User: The target is a ParE-like toxin domain-containing protein from the PVC group, possibly a single domain of it: MKSRTRPSFWRAYDSLDPRTREAARRAYRLFADDPDHPSLRFKKLGGYEHLWSVRISEQYRAVGERSGEIVVWIWIGTHNDFDKLFG

The starting binder is a nanobody: QLQLVESGGGLVQAGGSMRLSCAASGTIIDYVFGWHRQAPGKQRELVAKIIFASTYYDDSVKGRFTISRDNTKNTVYLQMNSLKVEDTAVYYCAAWSLLGSDALYWGQGTQVTVSS

The two are predicted to dock like this:
């Protein structure tokens, strides 16, 4: 599984505090090693053909567009904002 | 501040087609866009949503409506085919920033009337 990013992801990432950025980096390393790791909760979003999410921490999620074995990460933010944008 | 202006509504015969446009006052690349509609006496409901290339459709319009975007023209479209009388509503364009703003922007709406 290959990861890529859009500029929108980094703009959202830059608004996070340092602890949450570190959690995101840990989740990325875990995803690169094993995208099926249970703590990631990597799953397709209902109603969207290509959007998938991972758990960064209890309060934070990341969203990507999946095409085959490539995921392009488009967004990171709070679970509350996730529900607003993708719910 | 993002301003949204809908156009393209009007009167159309059942079975016909219509394309709505939503012109934005600025760059749209980092926004989620949706088309909502409100029929008389009903609550406003989401019809379609677009997030980059990914789309979502309400079951009532799936297969008949297509949302699309043109980032170079800062415009979002709703192509409506096989229109039914129950599609009669005011259609609103809405935008939500991917960059952590709580701001939700609405257009003023465009009337679509489908006659039998």
């Amino acid at each position: 599984m290959k990861s890529r990013t859009r500029p929108s992801f980094w703009r959202a990432y830059d608004s996070l505090d340092p602890r949450t950025r570190e959690a995101a980096r840990r989740a990325y390393r875990l995803f690169a090693d094993d995208p099926d790791h249970p703590s990631l909760r990597f799953k397709k979003l209902g109603g969207y053909e290509h959007l998938w999410s991972v758990r960064i921490s209890e309060q934070y999620r990341a969203v990507g567009e999946r095409s085959g074995e490539i995921v392009v990460w488009i967004w990171i933010g709070t679970h509350n904002d996730f529900d607003k944008l993708f719910g | 501040q993002l301003q949204l202006v809908e156009s393209g509504g009007g009167l159309v015969q059942a079975g016909g087609s219509m394309r709505l446009s939503c012109a934005a006052s600025g760059t749209i690349i980092d926004y989620v866009f949706g088309w909502h509609r409100q029929a008389p006496g009903k609550q406003r409901e989401l019809v379609a949503k677009i997030i980059f290339a990914s789309t979502y459709y309400d079951d009532s319009v799936k297969g008949r409506f297509t949302i699309s975007r043109d980032n170079t023209k800062n415009t979002v479209y709703l192509q409506m085919n096989s229109l039914k009388v129950e599609d009669t509503a005011v259609y609103y364009c809405a935008a939500w920033s991917l960059l952590g703003s709580d701001a939700l922007y609405w257009g003023q709406g465009t009337q679509v009337t489908v006659s039998s």

Where do they meet?

Advisor: Numbering runs sequentially along each chain, not by an antibody scheme. The binder's CDR2 lies against target G47, Y48, L51, I74 and F86 and hydrogen-bonds to E65. In CDR3, L98 meets target W75, and D102 pairs with target K84. In CDR1, D30 forms a salt bridge with target R11. All structures and binding changes here are computed predictions, not observations.

User: In which direction does Y56K in the binder push binding?

Advisor: Upward, by prediction. Lysine keeps the tyrosine's packing against target loop residues G47 and Y48 and adds a hydrogen bond to the backbone of G87. Its long chain probably supplies the packing while its amine reaches the backbone. This mutant becomes the incumbent, the best design so far, on which further replacements are built.

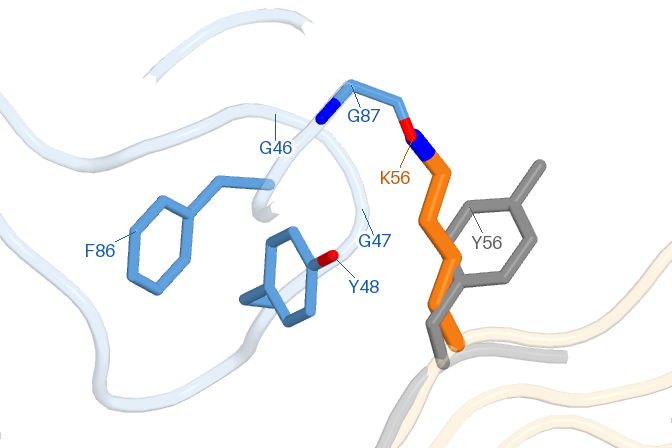
Y56K near target G47, Y48 and G87, with the old side chain gray, the new one orange and target residues blue. Here and below, any dashes link polar atoms that lie close in one sampled model; only those that persist from model to model count as bonds in the text.

User: Does I51F bring about stronger binding than the incumbent's?

Advisor: No, predicted binding weakens. This CDR2 isoleucine touches target Y48, L51 and F86, and phenylalanine trades Y48 for I74. The patch is hydrophobic, but a rigid ring may be too bulky for it.

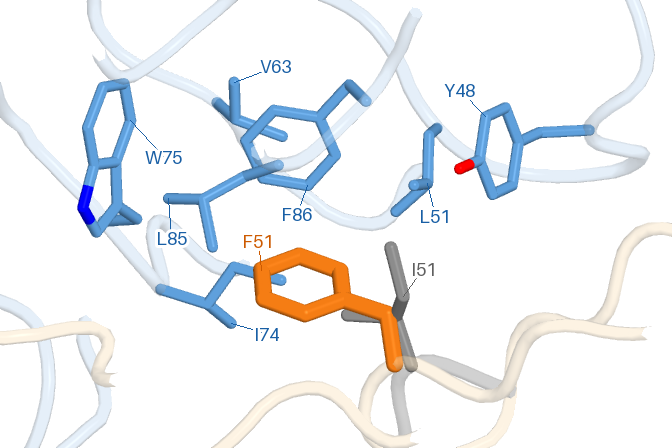
I51F among target Y48, L51, I74 and F86.

User: Should K49Y with L98Y be considered a gain-of-binding mutant?

Advisor: No, it is predicted to lose a great deal of binding. In the incumbent, K49 hydrogen-bonds to the backbone of target L85 and G87, and L98 rests on target W75. The mutant cannot be placed reliably on the target, so its contacts are unknown, and neither replacement can be blamed alone.

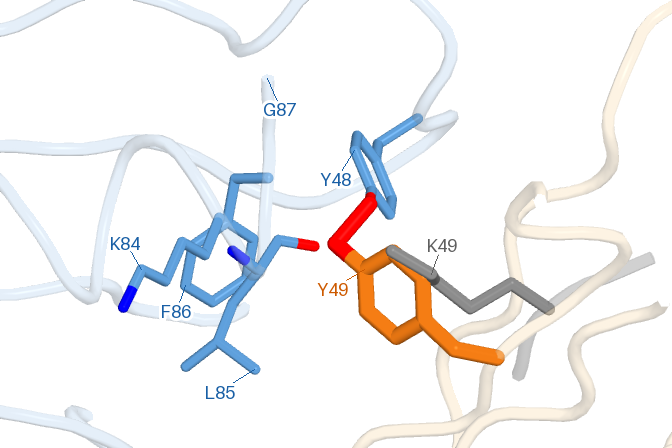
K49Y near target L85, F86 and G87.

User: Does S54F reduce how well the binder holds the target?

Advisor: Yes, the modelled hold is reduced. Serine lies against target L51, while phenylalanine also reaches E65 and I74. Elsewhere, binder F52 shifts from target R6 to S8, and binder D30 and K56 gain contacts with R11 and the G46 backbone, respectively. The added contacts bring no benefit, perhaps because the ring displaces CDR2.

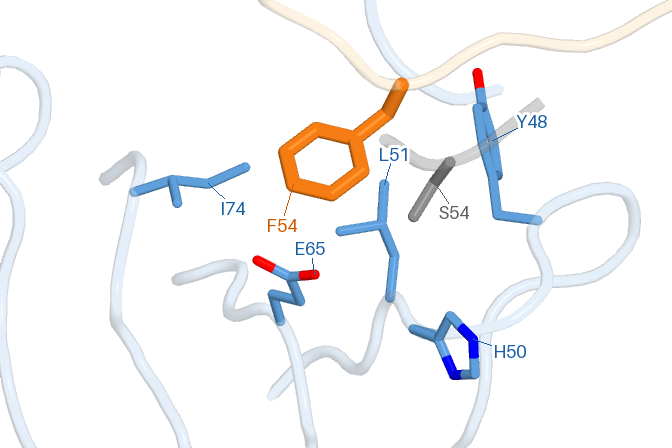
S54F beside target L51, E65 and I74.

User: Which way does I51V move binding?

Advisor: Upward, in the predictions. Valine keeps target L51 and F86 and gives up Y48. Meanwhile, binder K49 gains a hydrogen bond to the target's K84 backbone, and L98 gains packing against L85. Taken with the phenylalanine result, this suggests that a smaller side chain lets its neighbours settle closer. I51V is carried forward.

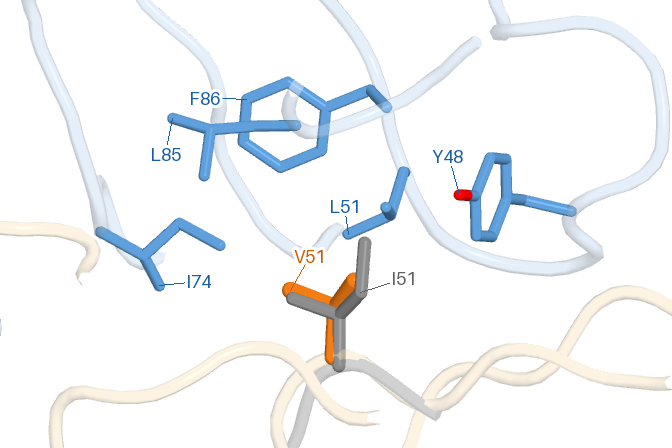
I51V among target Y48, L51 and F86.

User: Do F33L and S101A together give stronger binding than the incumbent's?

Advisor: Yes, stronger binding is predicted. Binder position 33, in CDR1, has no steady target contact with either side chain. In CDR3, S101 has none either, and alanine only grazes target D81. These contacts do not explain the gain, and the credit cannot be divided. Both replacements join the incumbent.

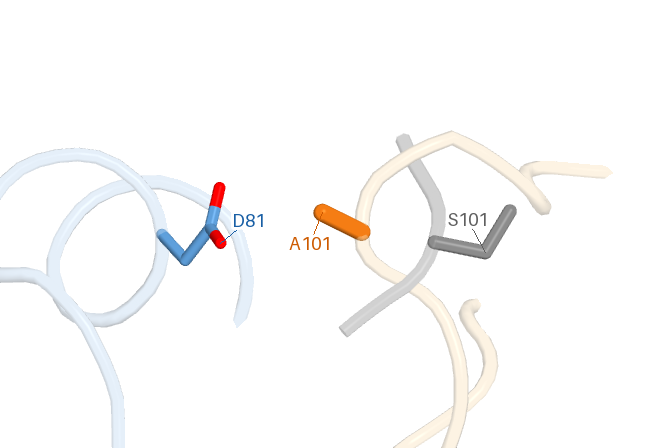
S101A near target D81.

User: Does T55I count as a gain-of-binding replacement?

Advisor: No, its computed effect is about neutral. Both side chains only brush the target's G47, Y48 and E49, so the extra hydrophobic surface probably has little to bury against. Binder F52 loses contact with target E65 at no evident cost. T55 stays.

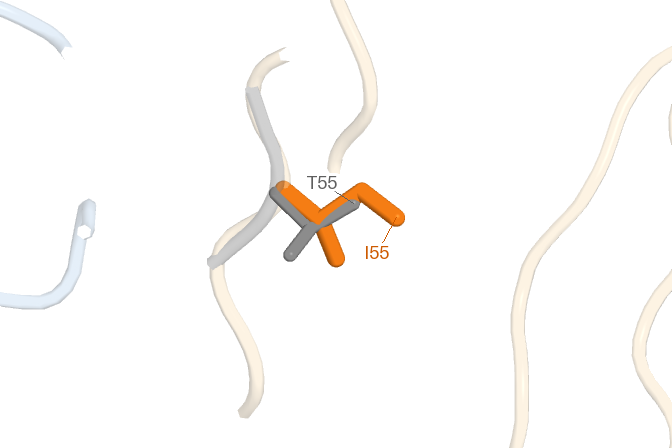
T55I, with no target residue close enough to be drawn.

User: Does W96Y loosen the binder's hold?

Advisor: No, the predicted hold is essentially unaffected. At this CDR3 position, tyrosine lies against target K84 and L85 just as tryptophan does. Either ring seems able to cover this stretch of helix, and the incumbent is unchanged.

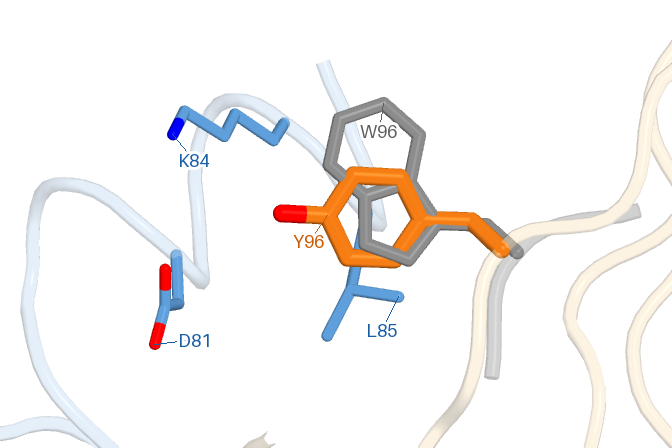
W96Y beside target K84 and L85.

User: In which direction does A53T push binding?

Advisor: Nowhere much; predicted binding stays put. The binder's backbone here already hydrogen-bonds to target E65, and threonine adds a bond from its side chain. That bond may only repay the cost of taking water away from both partners. A53 is retained.

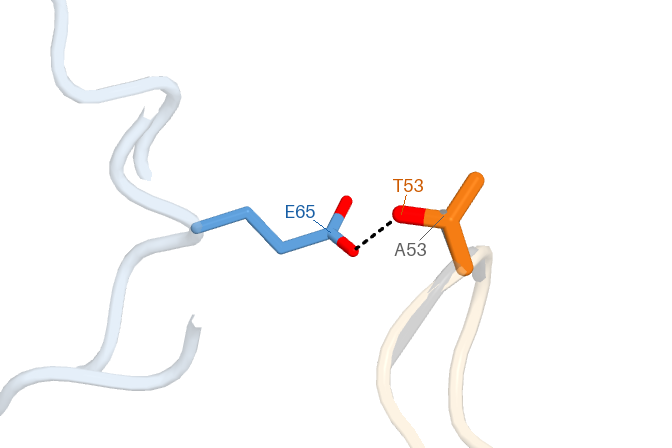
A53T beside target E65.

User: Does L98I make binding stronger than the incumbent's?

Advisor: No, binding is expected to weaken. Leucine fits against target W75, L85 and F86, whereas isoleucine keeps only L85. The two are equal in size, so shape is the likely cause: branching next to the backbone seems to keep isoleucine from reaching the aromatic rings.

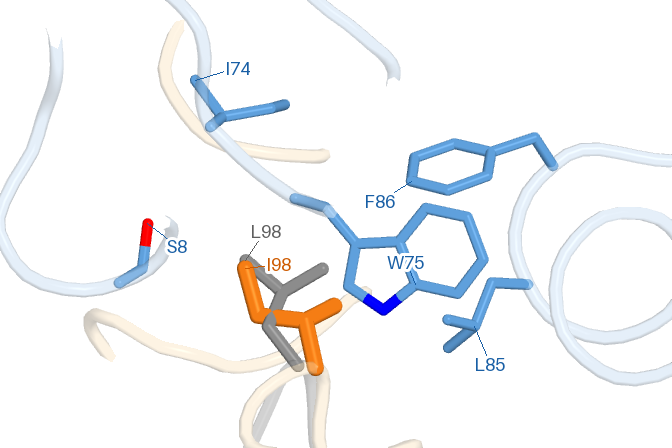
L98I among target W75, L85 and F86.

User: Is S54R with K56S a gain-of-binding mutant?

Advisor: No, the predicted loss is large. In the incumbent, S54 touches target L51 and hydrogen-bonds to E65 through both backbone and side chain. K56 lies along target G47 and Y48 and bonds to the G87 backbone. No trustworthy bound arrangement emerges for the mutant, so this pair alone cannot show which replacement does the harm.

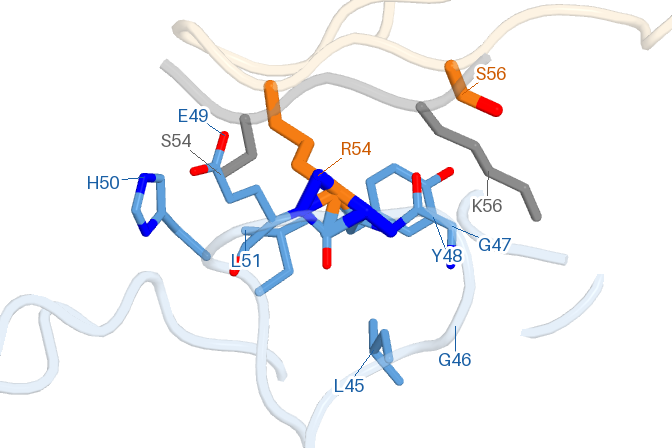
S54R and K56S near target G47, Y48, H50 and L51.

User: Does S54R by itself reduce the hold?

Advisor: Yes, the modelled hold is greatly reduced. Arginine touches target H50 and L51 and forms a salt bridge with E65, but the hydrogen bonds that binder S54 and A53 make to E65 disappear. Binder F52 also loses E65, L99 loses target S8, and D102 comes near both D81 and K84. A salt bridge apparently cannot replace the close fit around E65. S54R is thus enough for a large loss, while the effect of K56S alone remains unknown.

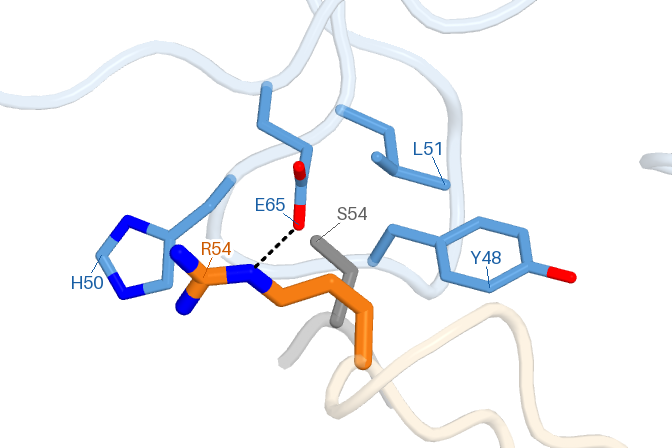
S54R beside target H50, L51 and E65.

User: Which way do W96Y and L98G together push binding?

Advisor: Sharply downward, by prediction. The incumbent's W96 covers target K84 and L85, and its L98 meets W75, L85 and F86. The mutant's placement is too uncertain to read contacts from. Since W96Y alone is neutral, suspicion falls on L98G, which removes a hydrophobic side chain and may slacken the loop, though a combined effect is possible.

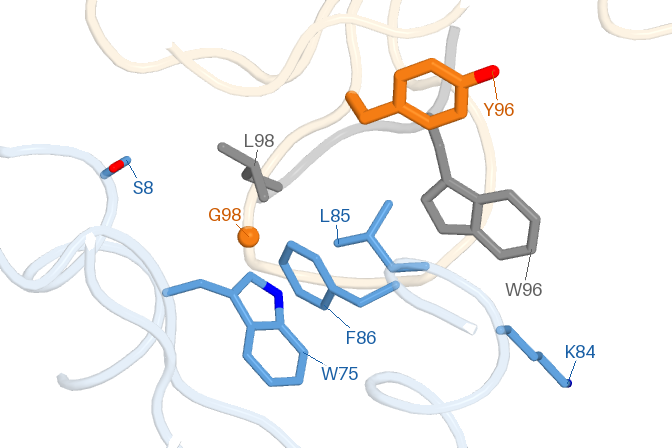
W96Y and L98G near target W75, K84, L85 and F86.

User: Does T55L bring about stronger binding?

Advisor: No, computed binding roughly matches the incumbent's. Leucine, like threonine, only skims target G47, Y48 and E49. Its greater length finds no new contact, and it is not adopted.

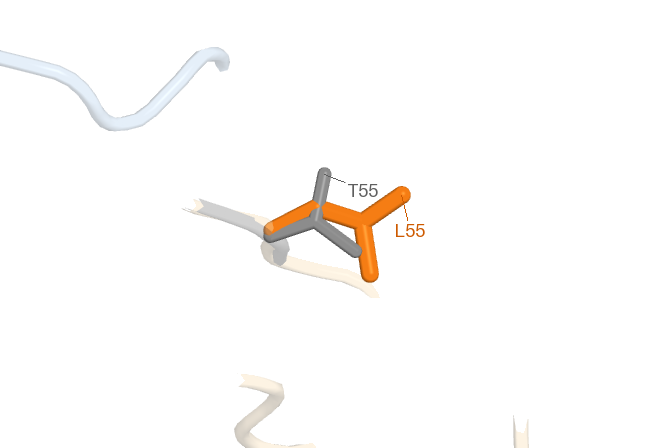
T55L, with no target residue near enough to appear.

User: Should T55S be considered a gain-of-binding replacement?

Advisor: No, it is predicted to be about neutral. Serine makes the same glancing contact with that target loop, and binder K56 loses its bond to the G87 backbone without a clear penalty. Position 55 appears peripheral, since larger and smaller side chains fare alike. Threonine remains.

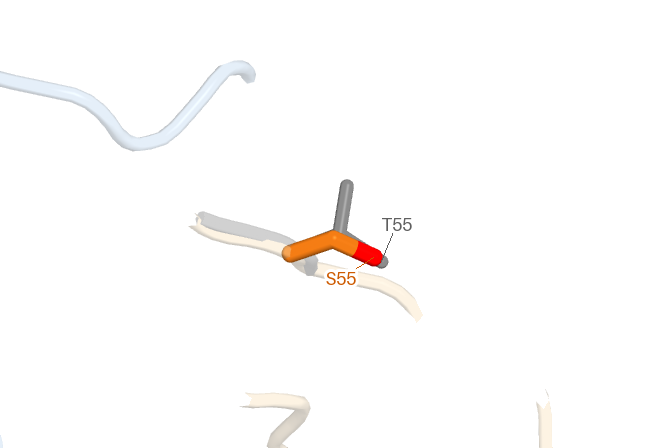
T55S, with no target residue within drawing range.

User: Does F52W weaken the binder's grip?

Advisor: Yes, the predicted grip is far weaker. This CDR2 phenylalanine sits against target R6, E65 and I74. Tryptophan keeps R6 and I74 but loses E65, and binder D102 comes close to the like-charged target D81. The E65 contact also goes in the neutral T55I mutant, so it hardly explains so large a drop. The bigger ring may simply fit poorly.

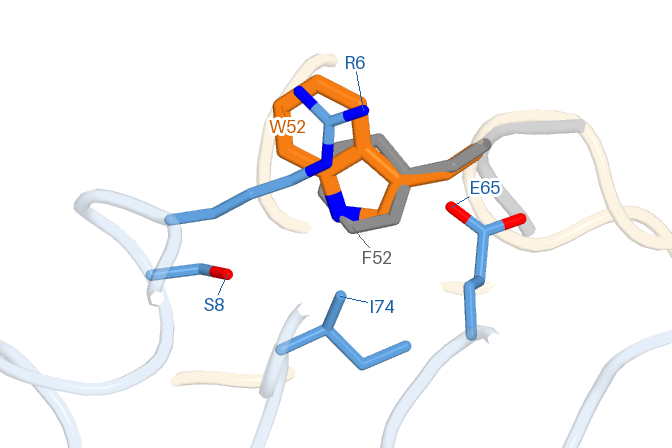
F52W among target R6, E65 and I74.

User: In which direction does W96R move binding?

Advisor: Upward, according to the prediction. Arginine preserves the packing against target K84 and L85 and adds a hydrogen bond to the K84 backbone. Binder A101 also settles against K84 and L85. The gain comes even though binder F52 loses target E65, L99 loses S8, and D102 nears the like-charged D81. A flexible donor can plausibly reach a carbonyl near the helix end that neither tryptophan nor tyrosine engages. W96R joins the incumbent.

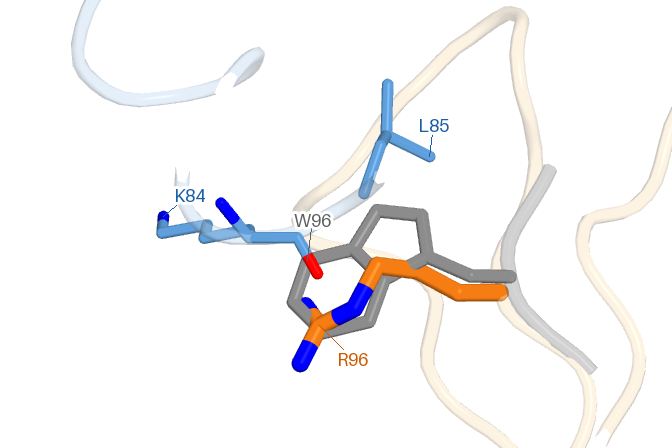
W96R beside target K84 and L85.

User: Does S54V give stronger binding than this incumbent's?

Advisor: No, modelled binding weakens. Valine touches target Y48, L51 and E65 but makes neither of serine's hydrogen bonds to E65. Binder A53 also loses its bond to E65, and L98 loses target F86. As with phenylalanine and arginine, a larger side chain lacking the hydroxyl seems to disturb the fit.

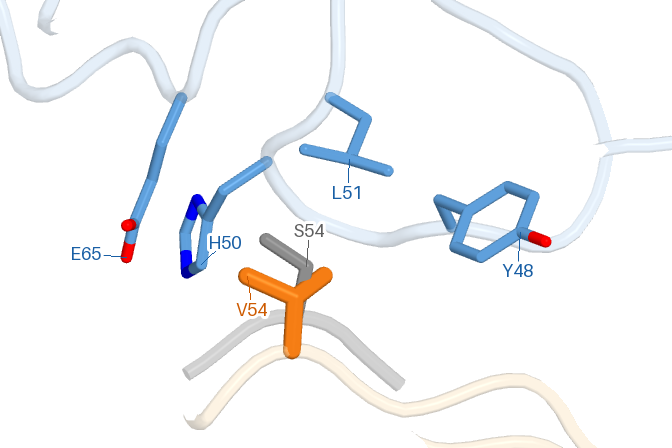
S54V beside target Y48, L51 and E65.

User: Which design ranks highest overall?

Advisor: The one carrying F33L, I51V, Y56K, W96R and S101A. Its predicted binding is far better than the starting design's, and its interface is modelled with confidence.

Its sequence is: QLQLVESGGGLVQAGGSMRLSCAASGTIIDYVLGWHRQAPGKQRELVAKIVFASTKYDDSVKGRFTISRDNTKNTVYLQMNSLKVEDTAVYYCAARSLLGADALYWGQGTQVTVSS

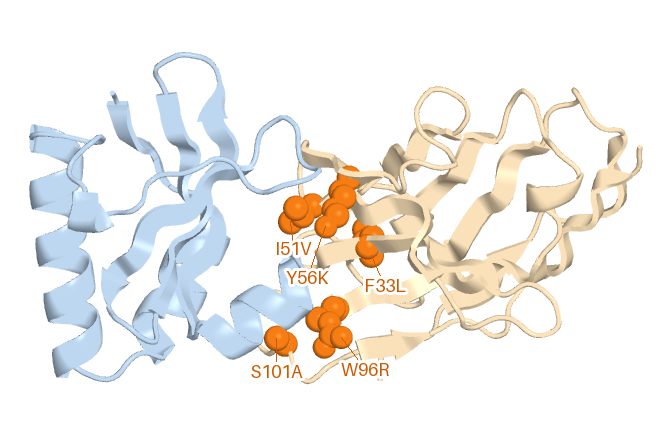
The whole final complex, with the target pale blue, the binder pale orange and the side chains that differ from the start as orange spheres.

User: What does this target want from a binder?

Advisor: The predictions favor closely fitted hydrophobic side chains: leucine at binder position 98 against target W75, L85 and F86, phenylalanine at 52 against R6 and I74, and a compact valine at 51. They favor serine at 54, which joins the backbone of binder A53 in hydrogen-bonding to target E65.

They also favor long, positively charged donors around the target's C-terminal end. Binder K49 bonds to the backbone of L85 and G87, and R96 to that of K84. K56 lies along target G47 and Y48, though its bond to G87 comes and goes and is absent from the final model. Salt bridges from binder D30 to R11 and from D102 to K84 are present but untested, and L33 and A101 are supported only as a pair.

Position 55 tolerates every replacement tried, and 53 accepts threonine. The changes to avoid, by these predictions, are bigger side chains at 51, 52 or 54 and departures from leucine at 98, even when the replacement offers new contacts or a salt bridge.